The target is centrosomal protein of 72 kDa, with this sequence: ELRSLSIPGTYQEKITHLGHSLMHLTGLKSLDLSRNSLVSLEGIQFLAALESLNLYYNCISSLAEVFRLHTLPALVDVDLRLNPVGKAESDYRLFVVHLLPGLRRLDDRPVRASEREASRLCFAAEDSLDSTEGIPDARSLV

The starting design is a nanobody, numbered sequentially along the chain like the target: EVQLVESGGGLVQAGGSLRLSCVASGIILSNNWNAWYRQPPGNERDWVATIANTRKLYADSVKGRFTVSRDNAKNTLYLQMNSLEPEDTATYYCWDKKNKIWGQGTLVTVSS

A model of the two together, with the target as the first chain:
Amino acid sequence: ELRSLSIPGTYQEKITHLGHSLMHLTGLKSLDLSRNSLVSLEGIQFLAALESLNLYYNCISSLAEVFRLHTLPALVDVDLRLNPVGKAESDYRLFVVHLLPGLRRLDDRPVRASEREASRLCFAAEDSLDSTEGIPDARSLV
Amino acid sequence: EVQLVESGGGLVQAGGSLRLSCVASGIILSNNWNAWYRQPPGNERDWVATIANTRKLYADSVKGRFTVSRDNAKNTLYLQMNSLEPEDTATYYCWDKKNKIWGQGTLVTVSS
């Protein structure tokens, strides 16, 4: 009954896709895939018990792939440093914080309460912005 | 009661188009994250597309062929599906992140 798996990439072997290779590891809590060449997180959804995911130094370039992490209800620690998505998307960190409400650490830093509040304002402000007419233009407050 | 109701599924020839609708009642879809998923026969439910406030995200298998959109006045989520392939055959489900609810699904069958 495997609870932790570490498969960091080497110069000679890099993983590019998960496929179904991990589908049987439903009790896995910690997965290290650092320093690979992953372009997709398809297949990650099978790891329903996963708490810690290390994707340091991979090739994830879009929020569409990051979105796939929402299927992991136990996920509390994610490292996506040195993936193209971090440079490509200006709201990347707040996107992940909002996507994963249980997340406690992202990119080797704690998720702060101020970031969680900012993520709500950025991505789910519907309930708090239901005021009407006459709201000052944000430009007039600058 | 809070619910999501999908419609617009049916039988279509390969290369054809369909537009799916998901009408929400008891909740407001705007400024929220909503998604389409699909479940091919005998397989697991797969993510298709998401509208996250103003961002639209797509699975690689549908990018360029499918478009997600939302009409806030009608509280309705849409999926425009063009250039359909037999591999797109599935039951399509609407999902709301805030309330964590699913619709009951609408079947799309793409014949060759």

Every structure and binding outcome here comes from computer prediction, and none is measured in the lab.

What happens when L57P and Y58T go into the nanobody's CDR2 loop? The pair is predicted to be very harmful. In the starting design, Leu57 lies against the target's Leu63, Ala64, Phe67 and Phe95, while Tyr58 only grazes Ala64. The variant cannot be placed reliably on the target. Proline may distort the backbone at this hydrophobic contact, though either change could be responsible.

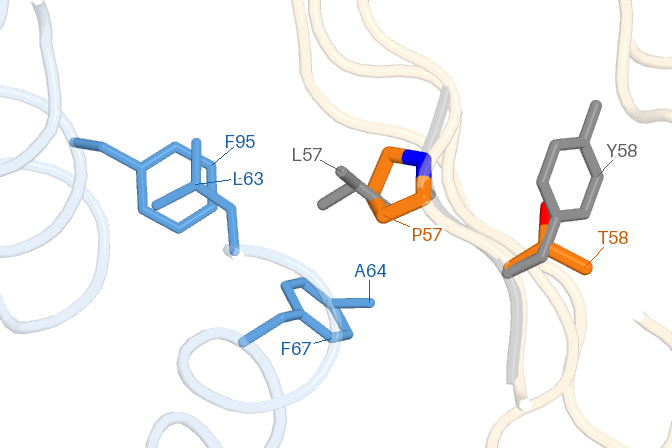
L57P and Y58T laid onto the earlier pose near Leu63, Ala64, Phe67 and Phe95, with old side chains gray, new ones orange and target residues blue. Dashes in these pictures mark polar contacts in a single prediction; the text follows the consensus of the predictions, so the two can differ.

How about W33F in CDR1 with N53G in CDR2? This step is predicted to be very helpful, and it becomes the working design. Phe33 keeps the tryptophan's contacts with the target's Phe67, Phe95, His98 and Leu99, but not Phe123. Gly53 gives up the asparagine's hydrogen bonds to the backbone of target Cys122 and Phe123. The nanobody resettles, bringing its Asn31 against Ala124 and letting its Lys97 hydrogen-bond to the Leu99 backbone. Smaller residues may allow a better overall fit, but the credit belongs to the pair.

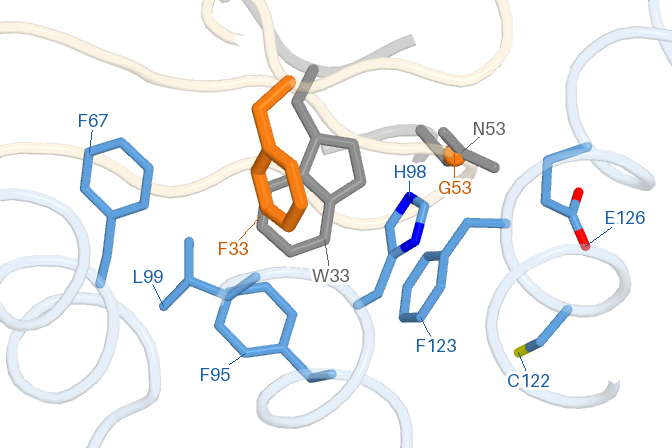
W33F and N53G beside target Phe67, Phe95, His98, Leu99 and Phe123.

What do G53R and T54K do in CDR2? Together they are predicted to be harmful. Arg53 hydrogen-bonds to the backbone of the target's Leu121 and Cys122, but Lys54 loses the threonine's contact with Glu126. The nanobody also moves, and its Asn31 leaves Ala124. The new bonds apparently do not make up for the altered fit.

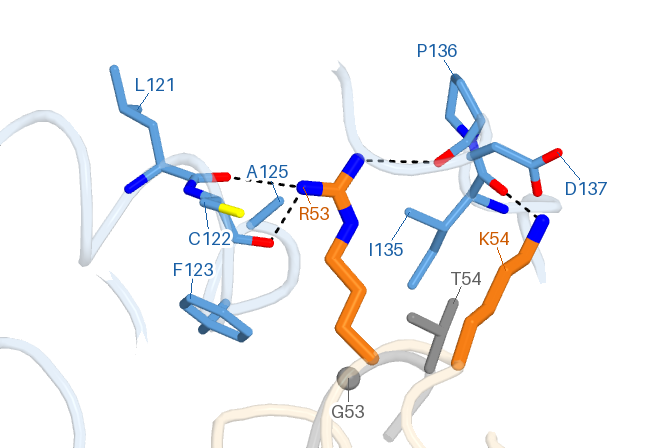
G53R and T54K near target Leu121, Cys122 and Phe123.

And N31D in CDR1 with K97R in CDR3? The prediction is that this step is harmful. Asp31 gives up the target's Ala124 and only brushes His98. Arg97 keeps the bond to the Leu99 backbone, but leans on Pro101 instead of His70 and Leu99. Keeping the positive charge does not preserve the lysine's packing, which may be part of the cost.

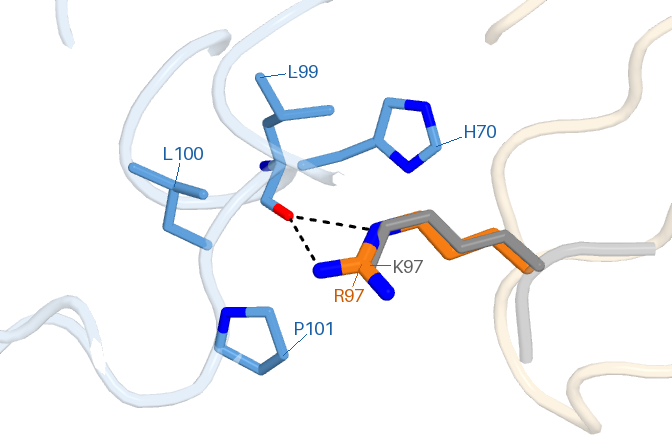
K97R among target His70, Leu99, Leu100 and Pro101.

How does the design respond to R55N in CDR2 and W95R in CDR3? The combination is predicted to be severely harmful. Arg55 normally touches the target's Leu63 and forms salt bridges with Glu89 and Asp91, while Trp95 rests against His70. No trustworthy complex emerges for the variant. Asparagine is short and neutral and arginine lacks the broad aromatic face, so both contacts could suffer.

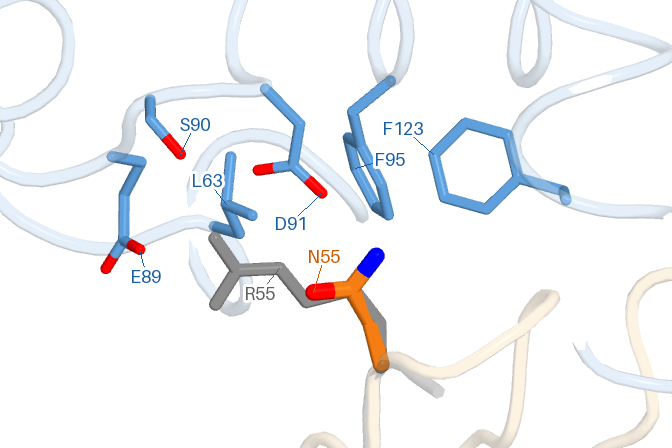
R55N laid onto the earlier pose near target Leu63, Glu89 and Asp91.

What about R55Q with L57M, both in CDR2? This step is predicted to be very harmful. Gln55 still reaches the target's Leu63, but the salt bridges to Glu89 and Asp91 are gone. Met57 keeps Leu63, Ala64 and Phe95 while losing Phe67. The acidic pair's lost partner and the thinner hydrophobic packing are both plausible causes.

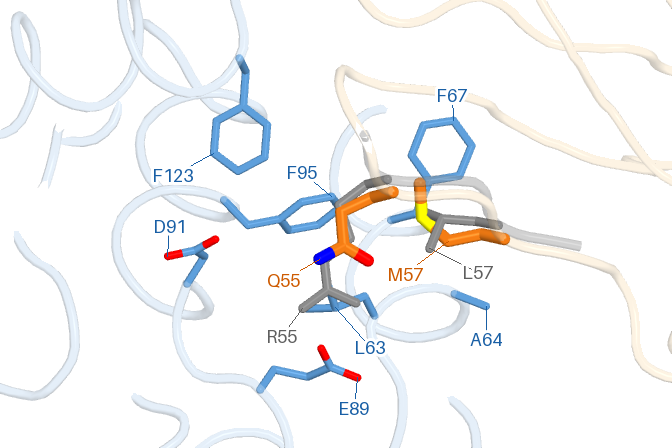
R55Q and L57M near target Leu63, Phe67, Glu89 and Asp91.

Where do T50N and G53S take CDR2? They are predicted to be strongly harmful. In the working design, Thr50 meets the target's Phe67, and Gly53 lies lightly against Phe123 and Glu126. The variant has no dependable binding position. A polar amide may suit the Phe67 ring poorly, or a side chain at 53 may disturb the loop.

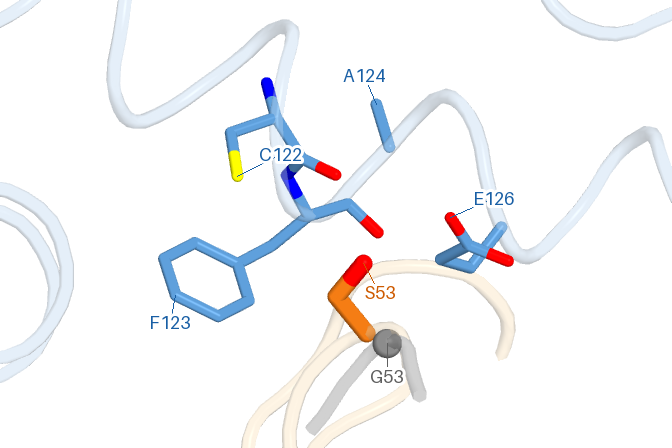
G53S laid onto the earlier pose near target Cys122, Phe123 and Glu126.

What follows from F33W in CDR1 and T54R in CDR2? The pair is predicted to be harmful. The restored Trp33 covers the same target residues as phenylalanine and adds a hydrogen bond to His98. Arg54, however, only skims Glu126, where threonine sat firmly, and the nanobody's Asn31 loses Ala124. Both long, basic replacements at 54 have loosened the Glu126 contact, though neither is tested alone.

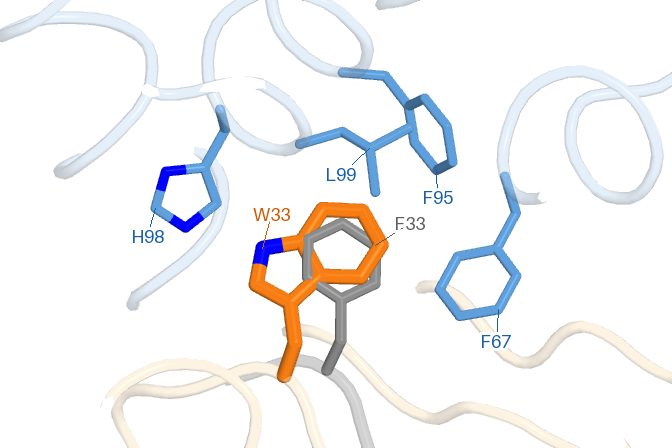
F33W against target Phe67, Phe95, His98 and Leu99.

How do S30T and N31G play out in CDR1? They are predicted to be helpful, and both join the working design. Ser30 had no lasting contact, and Thr30 just reaches the target's Asp127. Gly31 trades the asparagine's contact with Ala124 for a hydrogen bond from its own backbone to His98. Dropping the side chain may let the loop approach more closely, although the two changes cannot be separated.

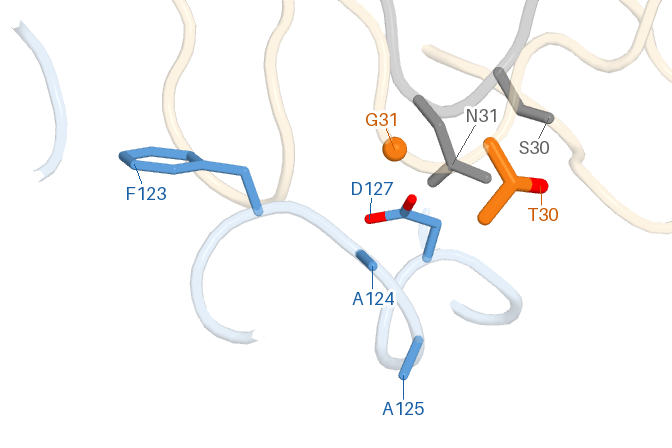
S30T and N31G near target Phe123, Ala124, Ala125 and Asp127.

What is the effect of G31L in CDR1 with A52E in CDR2? The predicted effect is very harmful. The variant finds no convincing position on the target. Leucine could obstruct the approach that lets Gly31 bond to the target's His98, and glutamate puts a charge where Ala52 grazed the nonpolar ring of Phe123.

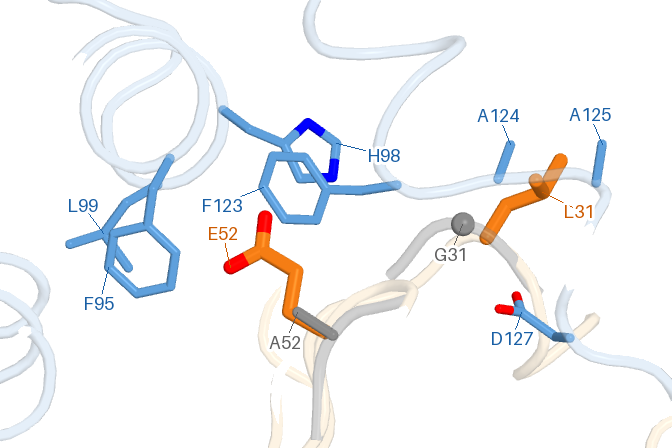
G31L and A52E laid onto the earlier pose near target His98, Phe123 and Ala124.

What if CDR2 takes T50V and L57F? This step is predicted to be highly harmful. Val50 still touches the target's Phe67, but Phe57 swaps that contact for Ala64. The nanobody's Arg55 loses Leu63, its Lys97 loses His70, and its Asp46 ends up near the similarly charged target Glu42. The ring at 57 may be an awkward fit, though the hydroxyl lost at 50 could also matter.

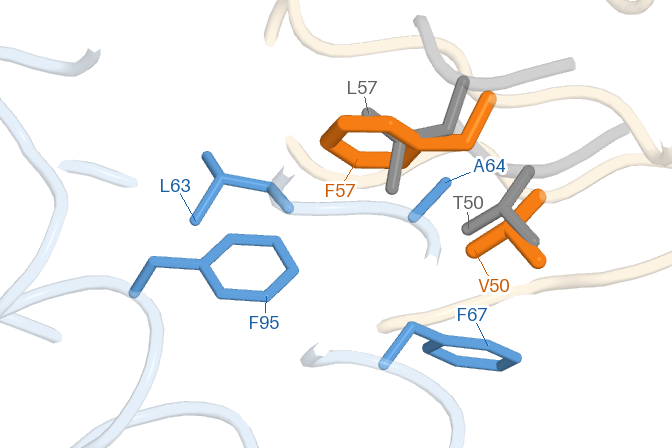
T50V and L57F beside target Leu63, Ala64, Phe67 and Phe95.

How do I51V and R55H fare in CDR2? They are predicted to be harmless, with no real gain, so neither is kept. Val51 loses only a faint contact with the target's Asp130. His55 gives up the salt bridges, but hydrogen-bonds to Asp91 and lies against Leu63, Phe95 and Phe123. This suggests that a salt bridge is dispensable here if a hydrogen bond and broader packing replace it.

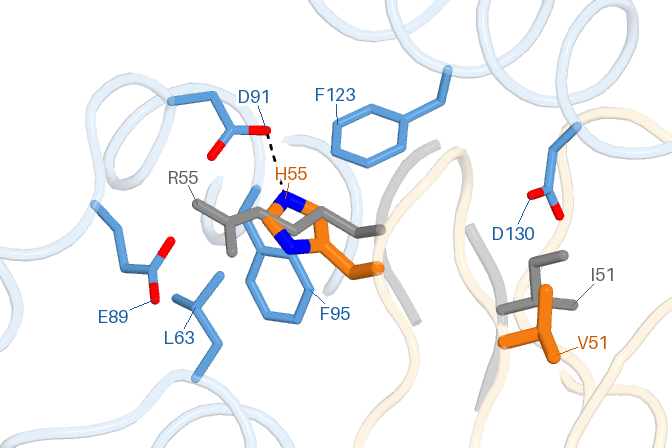
I51V and R55H with target Leu63, Glu89, Asp91, Phe95, Phe123 and Asp130.

What comes of G31Y in CDR1 and T50M in CDR2? The step is predicted to be very harmful. Tyr31 touches the target's Ala124 in place of the glycine's bond to His98, and Met50 reaches Phe95 as well as Phe67. The nanobody sits differently, with its Leu57 off Phe67 and its Lys97 off His70. The larger side chains seem to gain local contacts at their neighbors' expense.

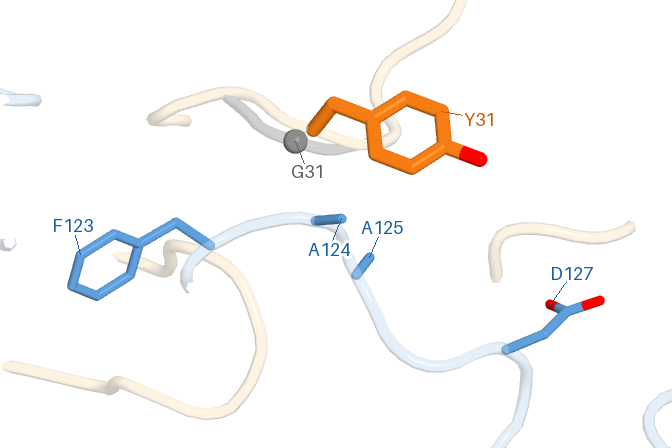
G31Y near target Phe123, Ala124, Ala125 and Asp127.

And N32Y in CDR1, paired with T50N in CDR2? Predicted binding suffers greatly, making this another harmful step. The variant cannot be positioned with any certainty. Asn32 had no stable target contact to lose, so the old contacts say little about tyrosine. T50N, beside the target's Phe67, has now appeared in both this step and another with the same result, which is suggestive but not proof.

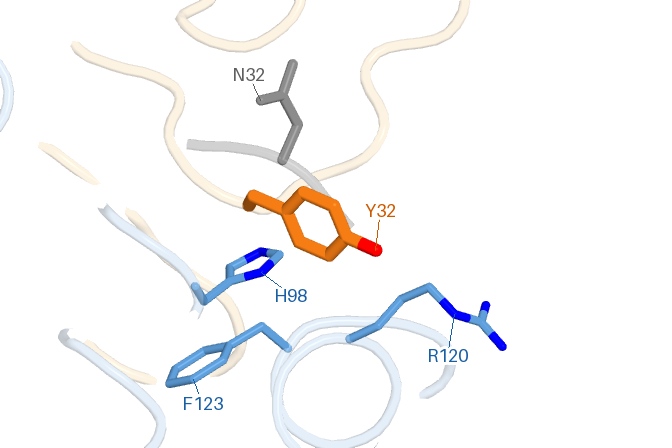
N32Y laid onto the earlier pose near target His98, Arg120 and Phe123.

What do L57K in CDR2 and K97I in CDR3 bring? They are predicted to be very harmful, and no reliable complex forms in the model. Lysine at 57 puts a charge where leucine met the target's Leu63, Phe67 and Phe95. Isoleucine at 97 lacks the amino group that can bond to the Leu99 backbone. Either mismatch could be enough.

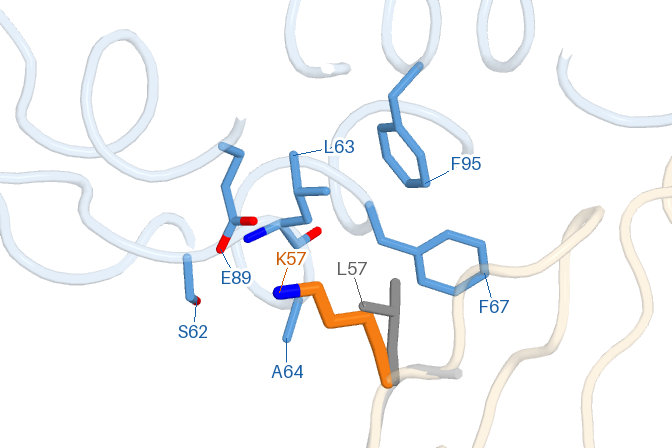
L57K laid onto the earlier pose near target Leu63, Ala64, Phe67 and Phe95.

How about N32D in CDR1 with G53A in CDR2? This pair is predicted to be strongly harmful. Asp32 only brushes the target's His98 and Phe123, while Ala53 presses on Phe123, which glycine merely grazed. The nanobody shifts, losing the bond from its Gly31 to His98 and the contact from its Lys97 to His70. Even a methyl group at 53 may alter the seating, though the new charge at 32 could too.

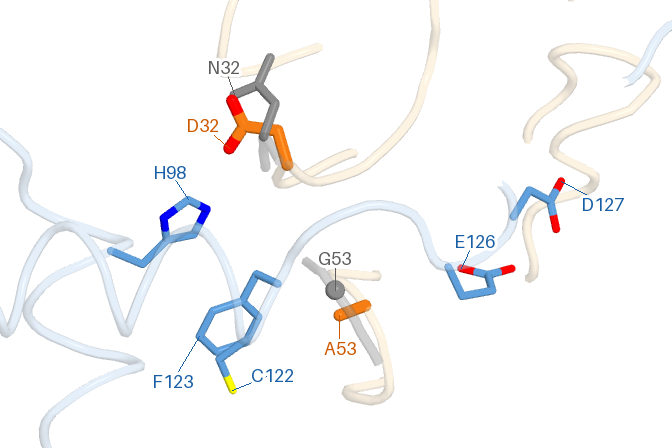
N32D and G53A near target His98, Phe123, Glu126 and Asp127.

What happens in CDR3 with W95Q and K97W? The result is predicted to be very harmful. Gln95 lets go of the target's His70. Trp97 touches that histidine but loses both the lysine's packing and its hydrogen bond at Leu99, and the nanobody changes position. Moving the aromatic ring along the loop does not appear to reproduce what the original pair did.

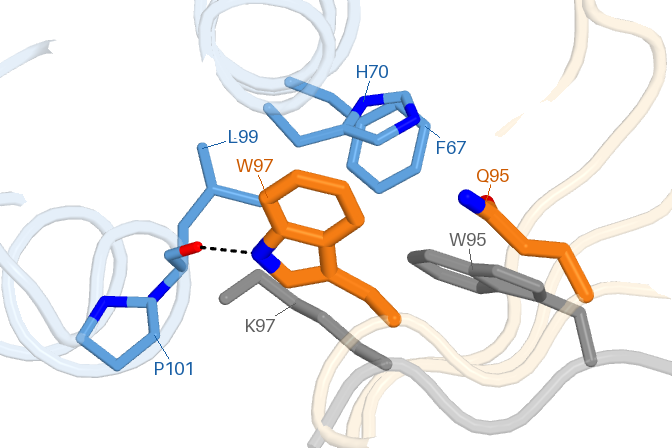
W95Q and K97W near target Phe67, His70, Leu99 and Pro101.

Where do T30R in CDR1 and L57I in CDR2 lead? They are predicted to be helpful, and both enter the working design. Thr30 only grazed the target's Asp127, whereas Arg30 forms a salt bridge with Glu126. Ile57 keeps Leu63 and Phe67 and trades Phe95 for Ala64, while the nanobody's Arg55 picks up Phe95. The new charge pair and the rearranged packing could each contribute.

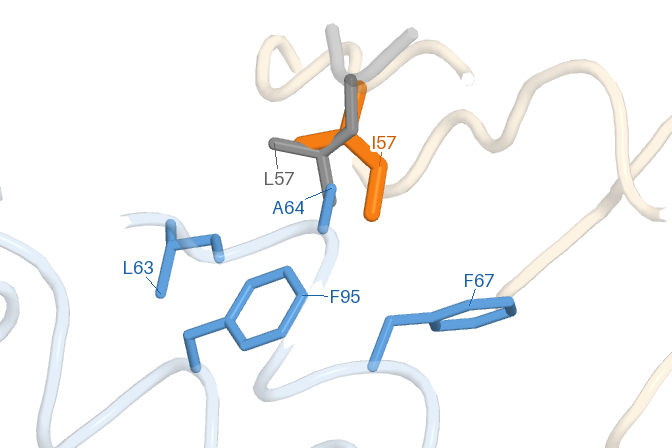
L57I against target Leu63, Ala64, Phe67 and Phe95.

This is the best design overall, predicted to be a large improvement on the start, with a confidently modelled interface. It differs from the start by S30R, N31G, W33F, N53G and L57I: EVQLVESGGGLVQAGGSLRLSCVASGIILRGNFNAWYRQPPGNERDWVATIAGTRKIYADSVKGRFTVSRDNAKNTLYLQMNSLEPEDTATYYCWDKKNKIWGQGTLVTVSS

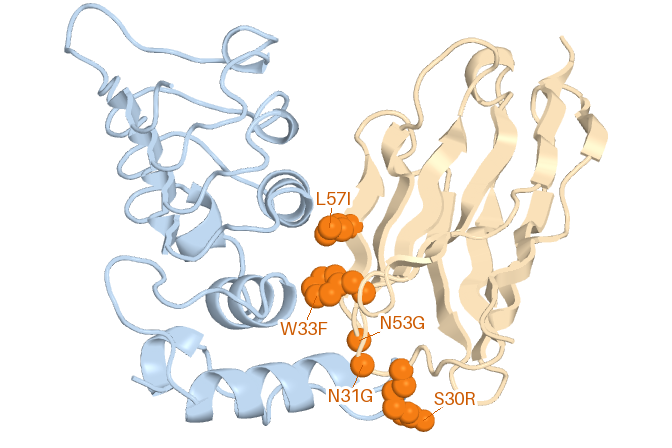
The whole final complex, with the target pale blue, the nanobody pale orange and side chains that differ from the start as orange spheres.

So what does this target want? Because the changes come in pairs, each preference is an inference. The predictions favor well-fitted cover for the largely hydrophobic helical surface formed by the target's Leu63, Ala64, Phe67, Phe95 and Leu99. The nanobody supplies it with Phe33, framework Trp47, a compact Thr50, and isoleucine or leucine at 57. Nearby, Trp95 and framework Tyr37 engage the target's His70, and Lys97 bonds to the Leu99 backbone.

The target's acidic loops favor partners that can reach them: Arg30 for Glu126, and Arg55 for Glu89 and Asp91, with histidine a comparable option at 55. Glycine is favored at 31 and 53, where in the best design the nanobody's backbone hydrogen-bonds to the target's His98 and Phe123.

The predictions argue against adding side chains at those glycines, replacing Thr50, Trp95 or Lys97, and putting proline, lysine, methionine or phenylalanine at 57. They also disfavor an amide at 55 and a long basic residue at 54. Above all, they favor keeping the whole nanobody well seated over gaining a local contact that costs others elsewhere.